Client: The target is a CDI immunity protein domain-containing protein from Bacillaceae.

Target sequence: MQNRQDDYQLIIDGFKKSGRTKSFVTAVLARFAVDYDFLKILNGFYNENVLRRDTIGVIYSDEYDEYDEGYFGEDRVLFYFGVDEDWYDILTYDELCEYLQVVCEIYADIHEDKAKEVYEYMDKIKKKYGVM

Starting binder: GMTFREILRRIQRRVIEEVLERARAEGVKLDRRDLAALVNEIVFFSPGDVAERLRELAEEEGFEEGERFLERLALRVLEEQAQ

Folding the sequences together gives this model.
Amino acid sequence: MQNRQDDYQLIIDGFKKSGRTKSFVTAVLARFAVDYDFLKILNGFYNENVLRRDTIGVIYSDEYDEYDEGYFGEDRVLFYFGVDEDWYDILTYDELCEYLQVVCEIYADIHEDKAKEVYEYMDKIKKKYGVM
Amino acid sequence: GMTFREILRRIQRRVIEEVLERARAEGVKLDRRDLAALVNEIVFFSPGDVAERLRELAEEEGFEEGERFLERLALRVLEEQAQ
């Protein structure tokens, strides 16, 4: 059975293999999958209220007014990872679904007992954003 | 004085630049954003309290000692990943 650091690297490698190259998104999602309650994280993505900590987190653009200095575009999701304000990546909802699909598939393979729930969340999130 | 976060940011930025310069000199392709994520992983998500060690080194021995310590860790991880 793989330990958490091995699982982390497996997920990172999976992103690279799939051509998903936004480094702060992949780092955040891999860490969410190995150090946190990933089903709860997926529920957060469905509700657009995902974990935020000092050095890791997710922000939806709809919490900003479009005239705010920090606004980063309509229907966008920002992932930050680190202590530097420049260490972030921004996704569209379509891109979010693409990245989530990769980590969900790998997580489900590692945690077969949770696979059904993981895919149910993935389907709900895709349906929410009109992604098939 | 500098806050804990400011100390870590300064050290991490310097190490990222040093490792990128080394990679360029050796003809090794290394993405800045991948390296930044790796450095953050080492500082905050690896075993041990690397962040606190960096703060201690910076405050007691100088930023260059903290930078040297973190650079050695980053290079070791990059070497292990290449194998």
């Amino acid at each position: 059975m793989q330990n958490r650091q091995d699982d982390y690297q497996l997920i990172i490698d999976g992103f690279k293999k799939s051509g998903r190259t936004k480094s702060f998104v992949t780092a955040v999602l891999a860490r969410f999958a190995v150090d946190y309650d990933f089903l709860k994280i997926l529920n957060g993505f469905y509700n657009e209220n995902v974990l935020r900590r000092d050095t890791i987190g997710v922000i939806y653009s709809d919490e900003y007014d479009e005239y705010d200095e920090g606004y980063f575009g309509e229907d966008r999701v920002l992932f930050y990872f680190g202590v530097d304000e420049d260490w972030y990546d921004i996704l569209t909802y379509d891109e979010l679904c693409e990245y989530l699909q990769v980590v969900c598939e790998i997580y489900a393979d590692i945690h077969e007992d949770k696979a059904k729930e993981v895919y149910e969340y993935m389907d709900k999130i895709k349906k929410k954003y009109g992604v098939m | 004085g500098m806050t804990f976060r400011e100390i870590l940011r300064r050290i991490q930025r310097r190490v990222i630049e040093e490792v990128l310069e080394r990679a360029r000199a050796e003809g090794v392709k290394l993405d800045r954003r991948d390296l930044a994520a790796l450095v953050n992983e080492i500082v905050f998500f690896s075993p041990g309290d690397v962040a606190e060690r960096l703060r201690e080194l910076a405050e007691e021995e100088g930023f260059e000692e903290g930078e040297r310590f973190l650079e050695r860790l980053a290079l070791r991880v990059l070497e292990e990943q290449a194998q």

Consultant: All structures and binding outcomes here are computed predictions, not measurements.

Client: The first candidate puts L8I/R9L/D34Y into the binder. L8 grazes target V83, R9 hydrogen-bonds to the V83 backbone and rests against target D84, and D34 hydrogen-bonds to target S23. What happens?

Consultant: It scores far below its parent, the starting design. I8 has no stable contact, L9 touches target V83 and D84 without the hydrogen bond, and Y34 trades target S23 for K16. Lost hydrogen bonds may be responsible, but no single substitution can be blamed.

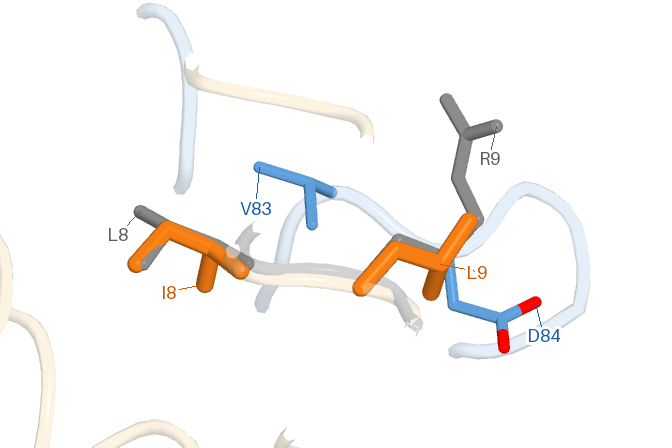
R9L and L8I beside target V83 and D84, with old side chains gray, new ones orange and target residues blue. Only one of the repeated predictions is pictured each time, with dashes for its possible hydrogen bonds; the text counts only contacts that most of the models share.

Client: What about D31G? This loop aspartate only brushes target S23.

Consultant: It is predicted to be strongly deleterious. G31 makes no lasting contact, and binder D34 loses its backbone hydrogen bond to S23, although binder R5 and R9 gain interactions. Glycine may loosen the approach to helix 2.

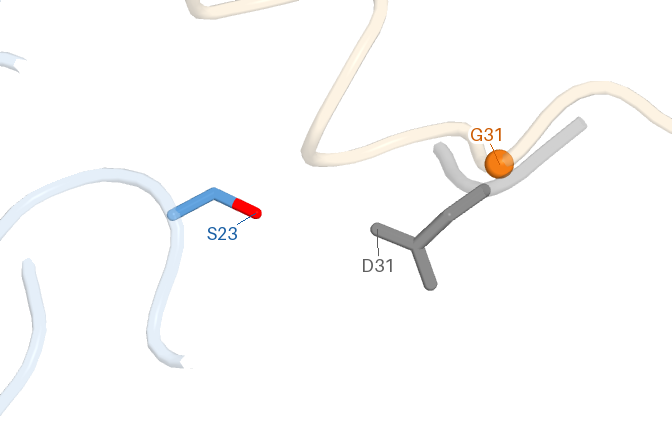
D31G beside target S23.

Client: And F45Y, in helix 2? F45 lies against target R31, I56 and F81.

Consultant: This candidate outperforms the parent in silico and replaces it. Y45 keeps R31 and F81 but not I56, and binder R9 gains a salt bridge to target E85. A ring with a hydroxyl may better suit this partly polar site.

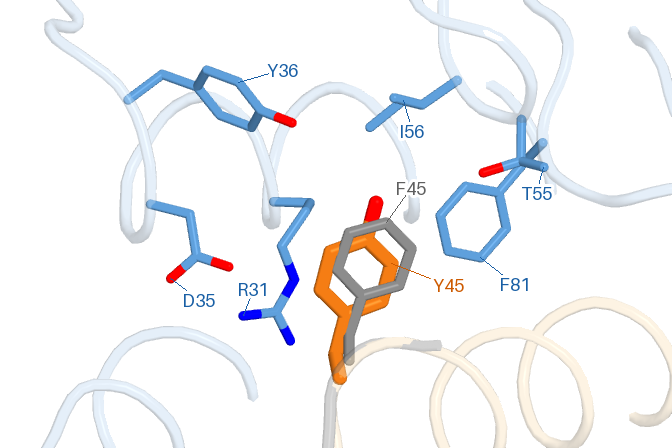
F45Y among target R31, I56 and F81.

Client: Next is Q12A/K29E/R33D. Q12 touches target W87, and K29, in a loop, has no stable contact. R33 touches target F24, hydrogen-bonds to the target's Y88 backbone and forms a salt bridge with its D89.

Consultant: The combination is predicted to be beneficial, and all three substitutions carry forward. A12 still meets W87, E29 stays free, and D33 keeps F24 but puts a negative charge near D89. These contacts do not explain the gain, and no substitution can be credited alone.

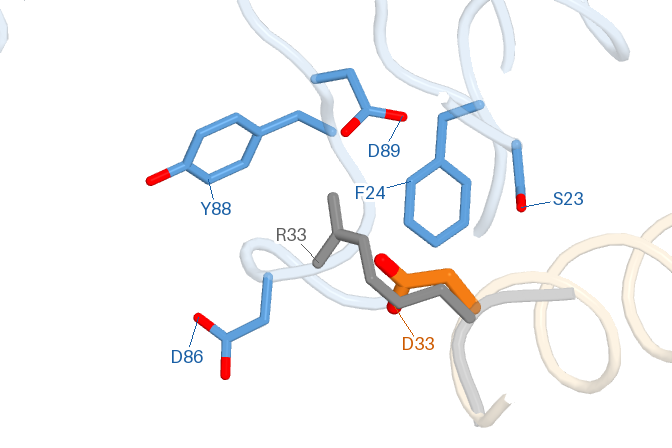
R33D near target F24, Y88 and D89.

Client: How does R5S/D33S/D34R fare? R5 forms a salt bridge with target D54 and hydrogen-bonds to the backbone of target V83. D33 touches target F24, and D34 bonds to target S23.

Consultant: It underperforms badly in silico, with no reliable bound arrangement. Removing polar anchors from both helices could explain that, though the individual effects cannot be separated.

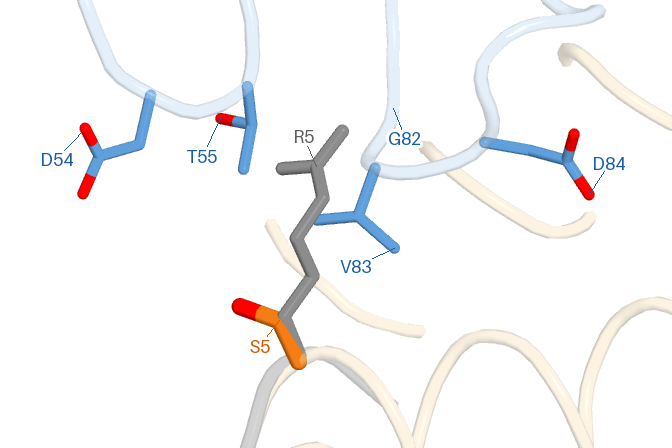
R5S near target D54, V83 and D84.

Client: What of I16V? I16, in helix 1, rests against target W87.

Consultant: It is predicted to impair binding severely, and the binder cannot be placed with confidence. Valine is one carbon smaller and may fall short of the tryptophan.

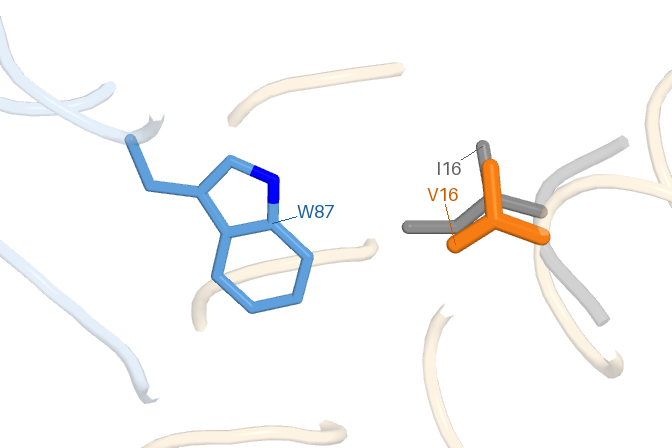
I16V overlaid on the parent's pose, beside target W87.

Client: And N40T? N40, in helix 2, sits against target F81 and G82.

Consultant: This one scores above the parent and takes its place. T40 keeps both contacts, while binder A12 loses touch with target W87. Threonine's methyl group may suit the aromatic surroundings, but the contacts show no clear cause.

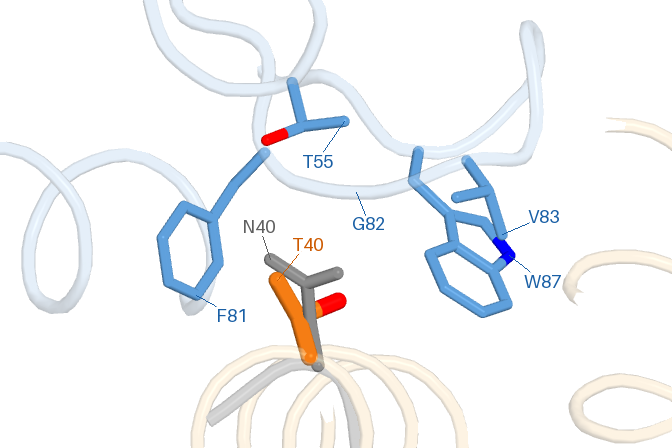
N40T near target F81, G82 and W87.

Client: What does A37V do? A37 nestles against target F24 and F81.

Consultant: It is predicted to be neutral, so alanine stays. V37 also reaches target S23 and A27, but binder D34 loses its backbone hydrogen bond to S23. The gain and loss may cancel.

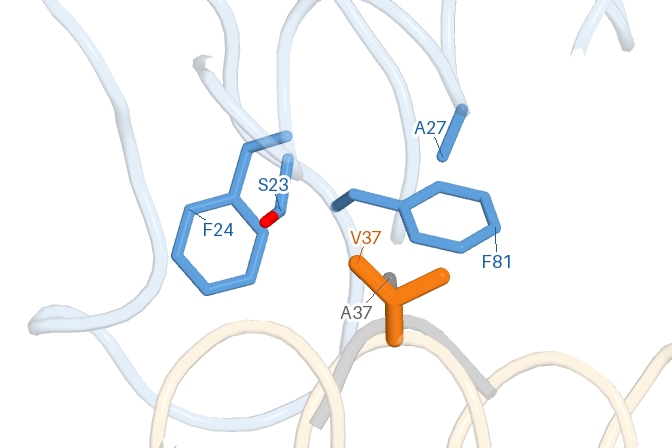
A37V among target S23, F24, A27 and F81.

Client: How about R9K? R9 touches target V83 and D84, hydrogen-bonds to the V83 backbone and pairs with target E85.

Consultant: The candidate scores about level with the parent and is not adopted. K9 loses the hydrogen bond but retains the packing and salt bridge, which may be enough. Binder T40 also gains a hydrogen bond to the target's F81 backbone.

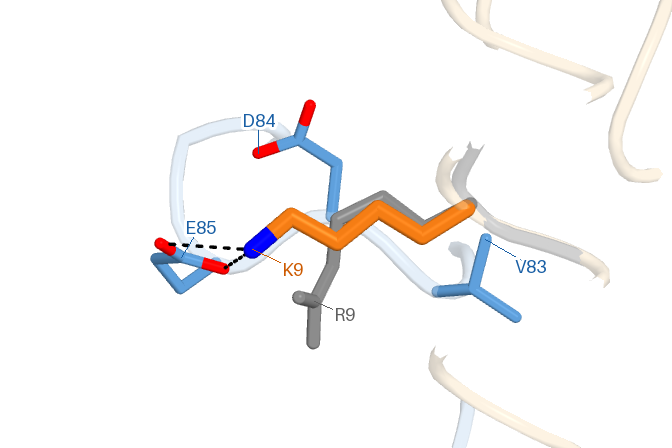
R9K beside target V83, D84 and E85.

Client: Consider D33Y/Y45R/Q81R. D33 touches target F24, Y45 lies against target R31 and F81, and Q81, in helix 4, grazes target Q9.

Consultant: Together they are predicted to be very harmful, leaving no trustworthy pose. Arginine at position 45 might be repelled by target R31, but the other substitutions could matter as much.

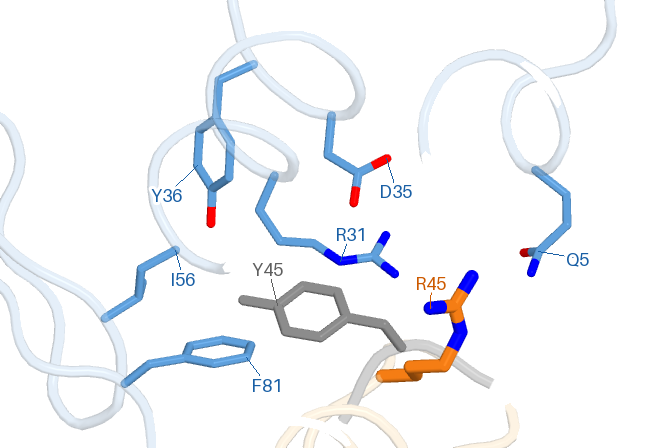
Y45R near target R31, D35 and F81.

Client: And D34L alone? D34 hydrogen-bonds to target S23 through both backbone and side chain.

Consultant: It scores far below the parent, and its placement is uncertain. Leucine's side chain cannot hydrogen-bond, which suggests that the aspartate's link to S23 is an important anchor.

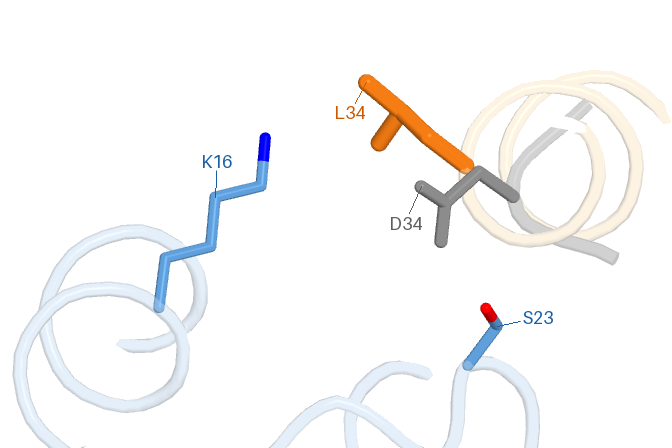
D34L overlaid on the parent's pose, near target K16 and S23.

Client: What happens with I16W, where isoleucine meets target W87?

Consultant: Predicted binding is greatly impaired, and no dependable complex emerges. Tryptophan may be too bulky. Taken with valine, this suggests a site that needs a close match in size and shape.

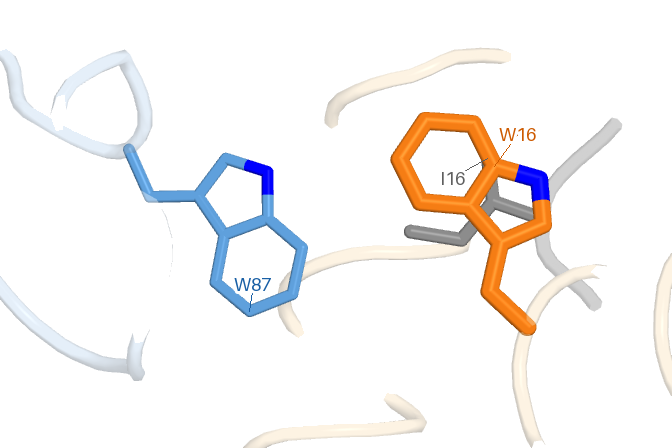
I16W beside target W87.

Client: What about Y45D, replacing the ring that lies against target R31 and F81?

Consultant: In silico it underperforms by a wide margin. D45 forms salt bridges with target R4 and R31, but loses F81 and sits near the like charge of target D35. Binder R13 also loses its bridge to target E85. The new charge pairs apparently cannot replace aromatic packing.

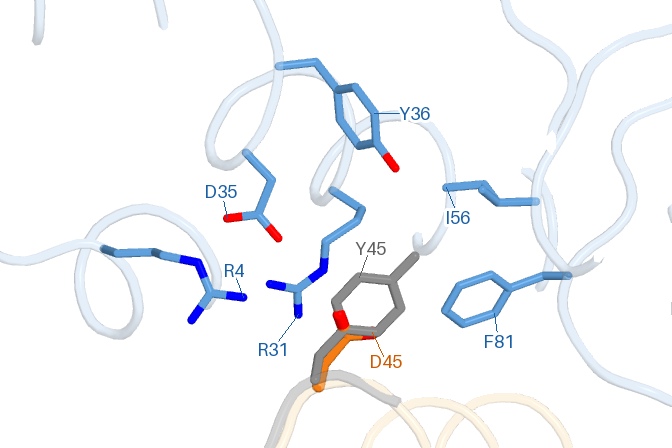
Y45D among target R4, R31, D35 and F81.

Client: And D49N, at a loop position with no stable target contact?

Consultant: It is predicted to be harmless but no help, so the parent stands. N49 makes no lasting contact either, which probably explains the indifference.

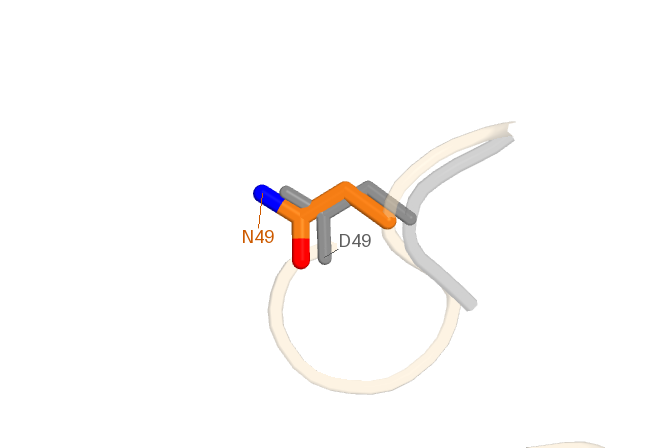
D49N, with no target residue close enough to draw.

Client: How does D33E do? D33 touches target F24 and lies near target D89.

Consultant: The prediction is strongly deleterious. E33 has the same neighbours, but binder R9 and R13 both lose their salt bridges to target E85. The longer acid may shift the binder as it avoids D89, though the local contacts do not settle this.

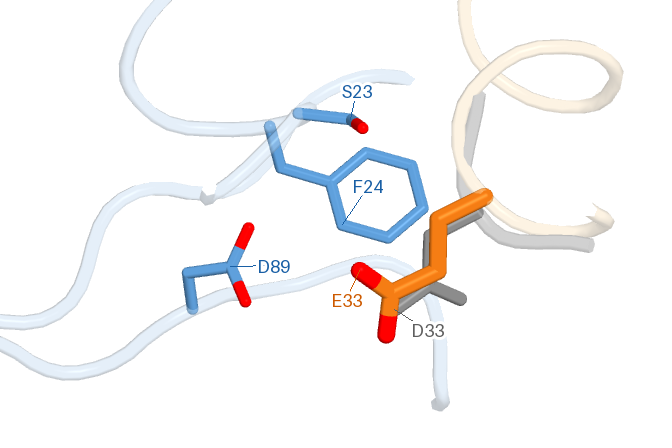
D33E near target S23, F24 and D89.

Client: What about R9Y? R9 holds the target's V83 backbone, touches its D84 and pairs with its E85.

Consultant: That candidate scores far below the parent. Y9 keeps the packing but neither polar link. Binder R5, L8 and R13 also lose contacts, although Y45 gains a hydrogen bond to target T55. Since lysine is tolerated, positive charge seems to matter here.

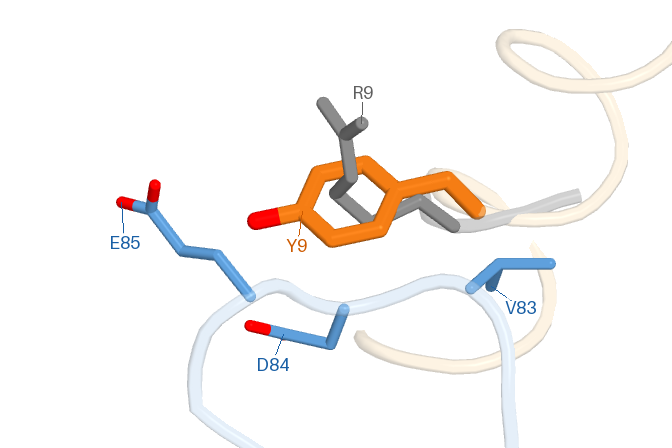
R9Y beside target V83, D84 and E85.

Client: And F44V? F44, in helix 2, covers target T55 and V83.

Consultant: It is predicted to be harmful, so phenylalanine stays. V44 keeps T55 but loses V83, while binder R13 and A37 lose their links to target E85 and F24, respectively. Valine is probably too small to span the patch.

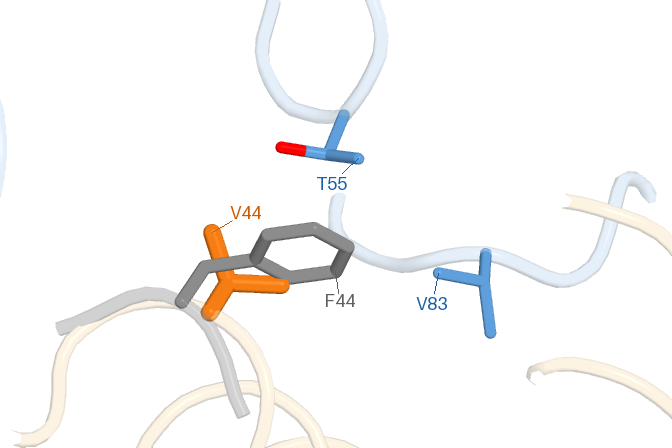
F44V beside target T55 and V83.

Client: What does R13K do? R13, in helix 1, forms salt bridges with target D84 and E85.

Consultant: The predicted effect is neutral, and arginine is retained. K13 bridges only to D84, binder R9 gains a bridge to that same residue, and binder L8 loses target V83. Keeping the positive charge appears sufficient.

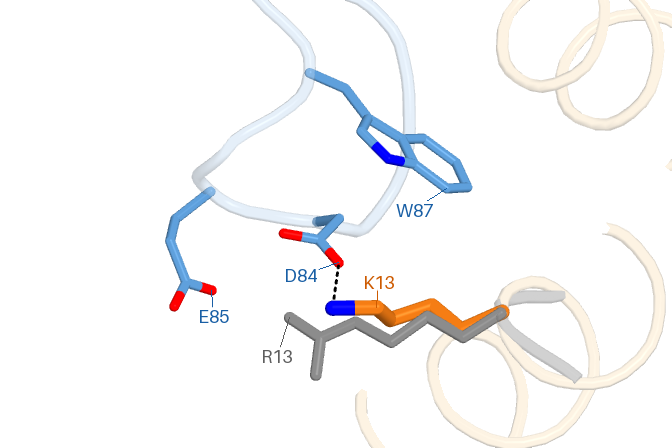
R13K near target D84, E85 and W87.

Client: And A37Y, where alanine sits against target F24 and F81?

Consultant: It is predicted to impair binding severely, with no credible docked arrangement. A space that accepts alanine or valine probably cannot hold a tyrosine ring.

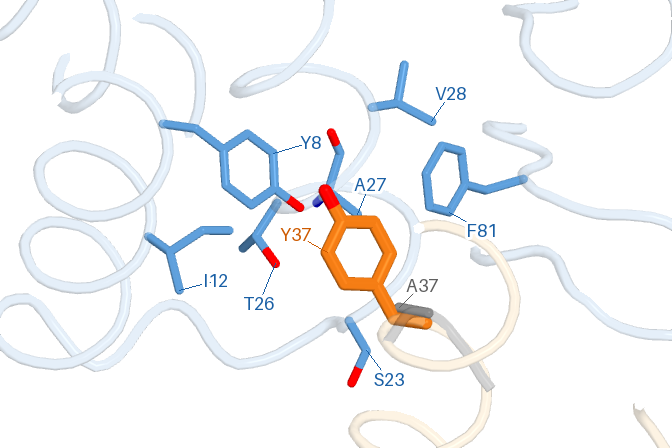
A37Y overlaid on the parent's pose, among target S23, F24, A27 and F81.

Client: Which design is best overall?

Consultant: The one carrying Q12A/K29E/R33D/N40T/F45Y. It scores far above the start, and its interface is predicted with confidence.

Final binder: GMTFREILRRIARRVIEEVLERARAEGVELDRDDLAALVTEIVFYSPGDVAERLRELAEEEGFEEGERFLERLALRVLEEQAQ

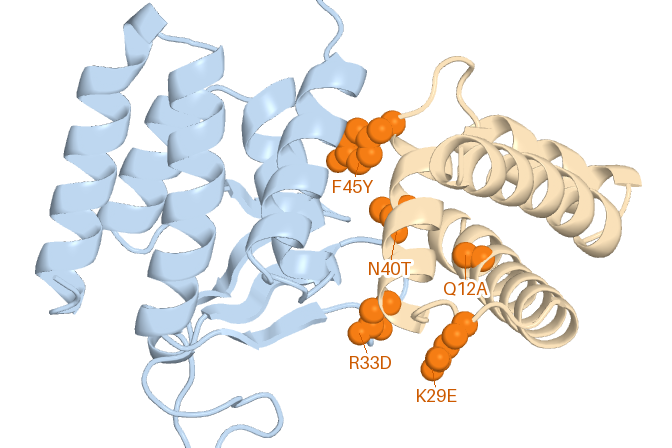
The final complex, with the target pale blue, the binder pale orange and side chains that differ from the start as orange spheres.

Client: So what does this target want from a binder?

Consultant: On binder helix 1, the predictions favor positive charges facing the target's acidic loops: R5 at D54 and the V83 backbone, and arginine or lysine at positions 9 and 13 by D84 and E85. Position 16 favors isoleucine against target W87.

On helix 2, they favor aspartate at 34 to hydrogen-bond with target S23, a small residue at 37 against target F24 and F81, and threonine over asparagine at 40. Aromatic rings suit position 44, over target T55 and V83, and position 45, preferably tyrosine, against target R31 and F81. Binder A36 touches target F24 and W87, and binder E41 links to target Y8 and R31, but neither is varied.

The predictions argue against resizing binder I16, putting glycine at 31 or glutamate at 33, crowding position 37, removing the charge at 9, making 34 hydrophobic, or giving up either ring at 44 and 45.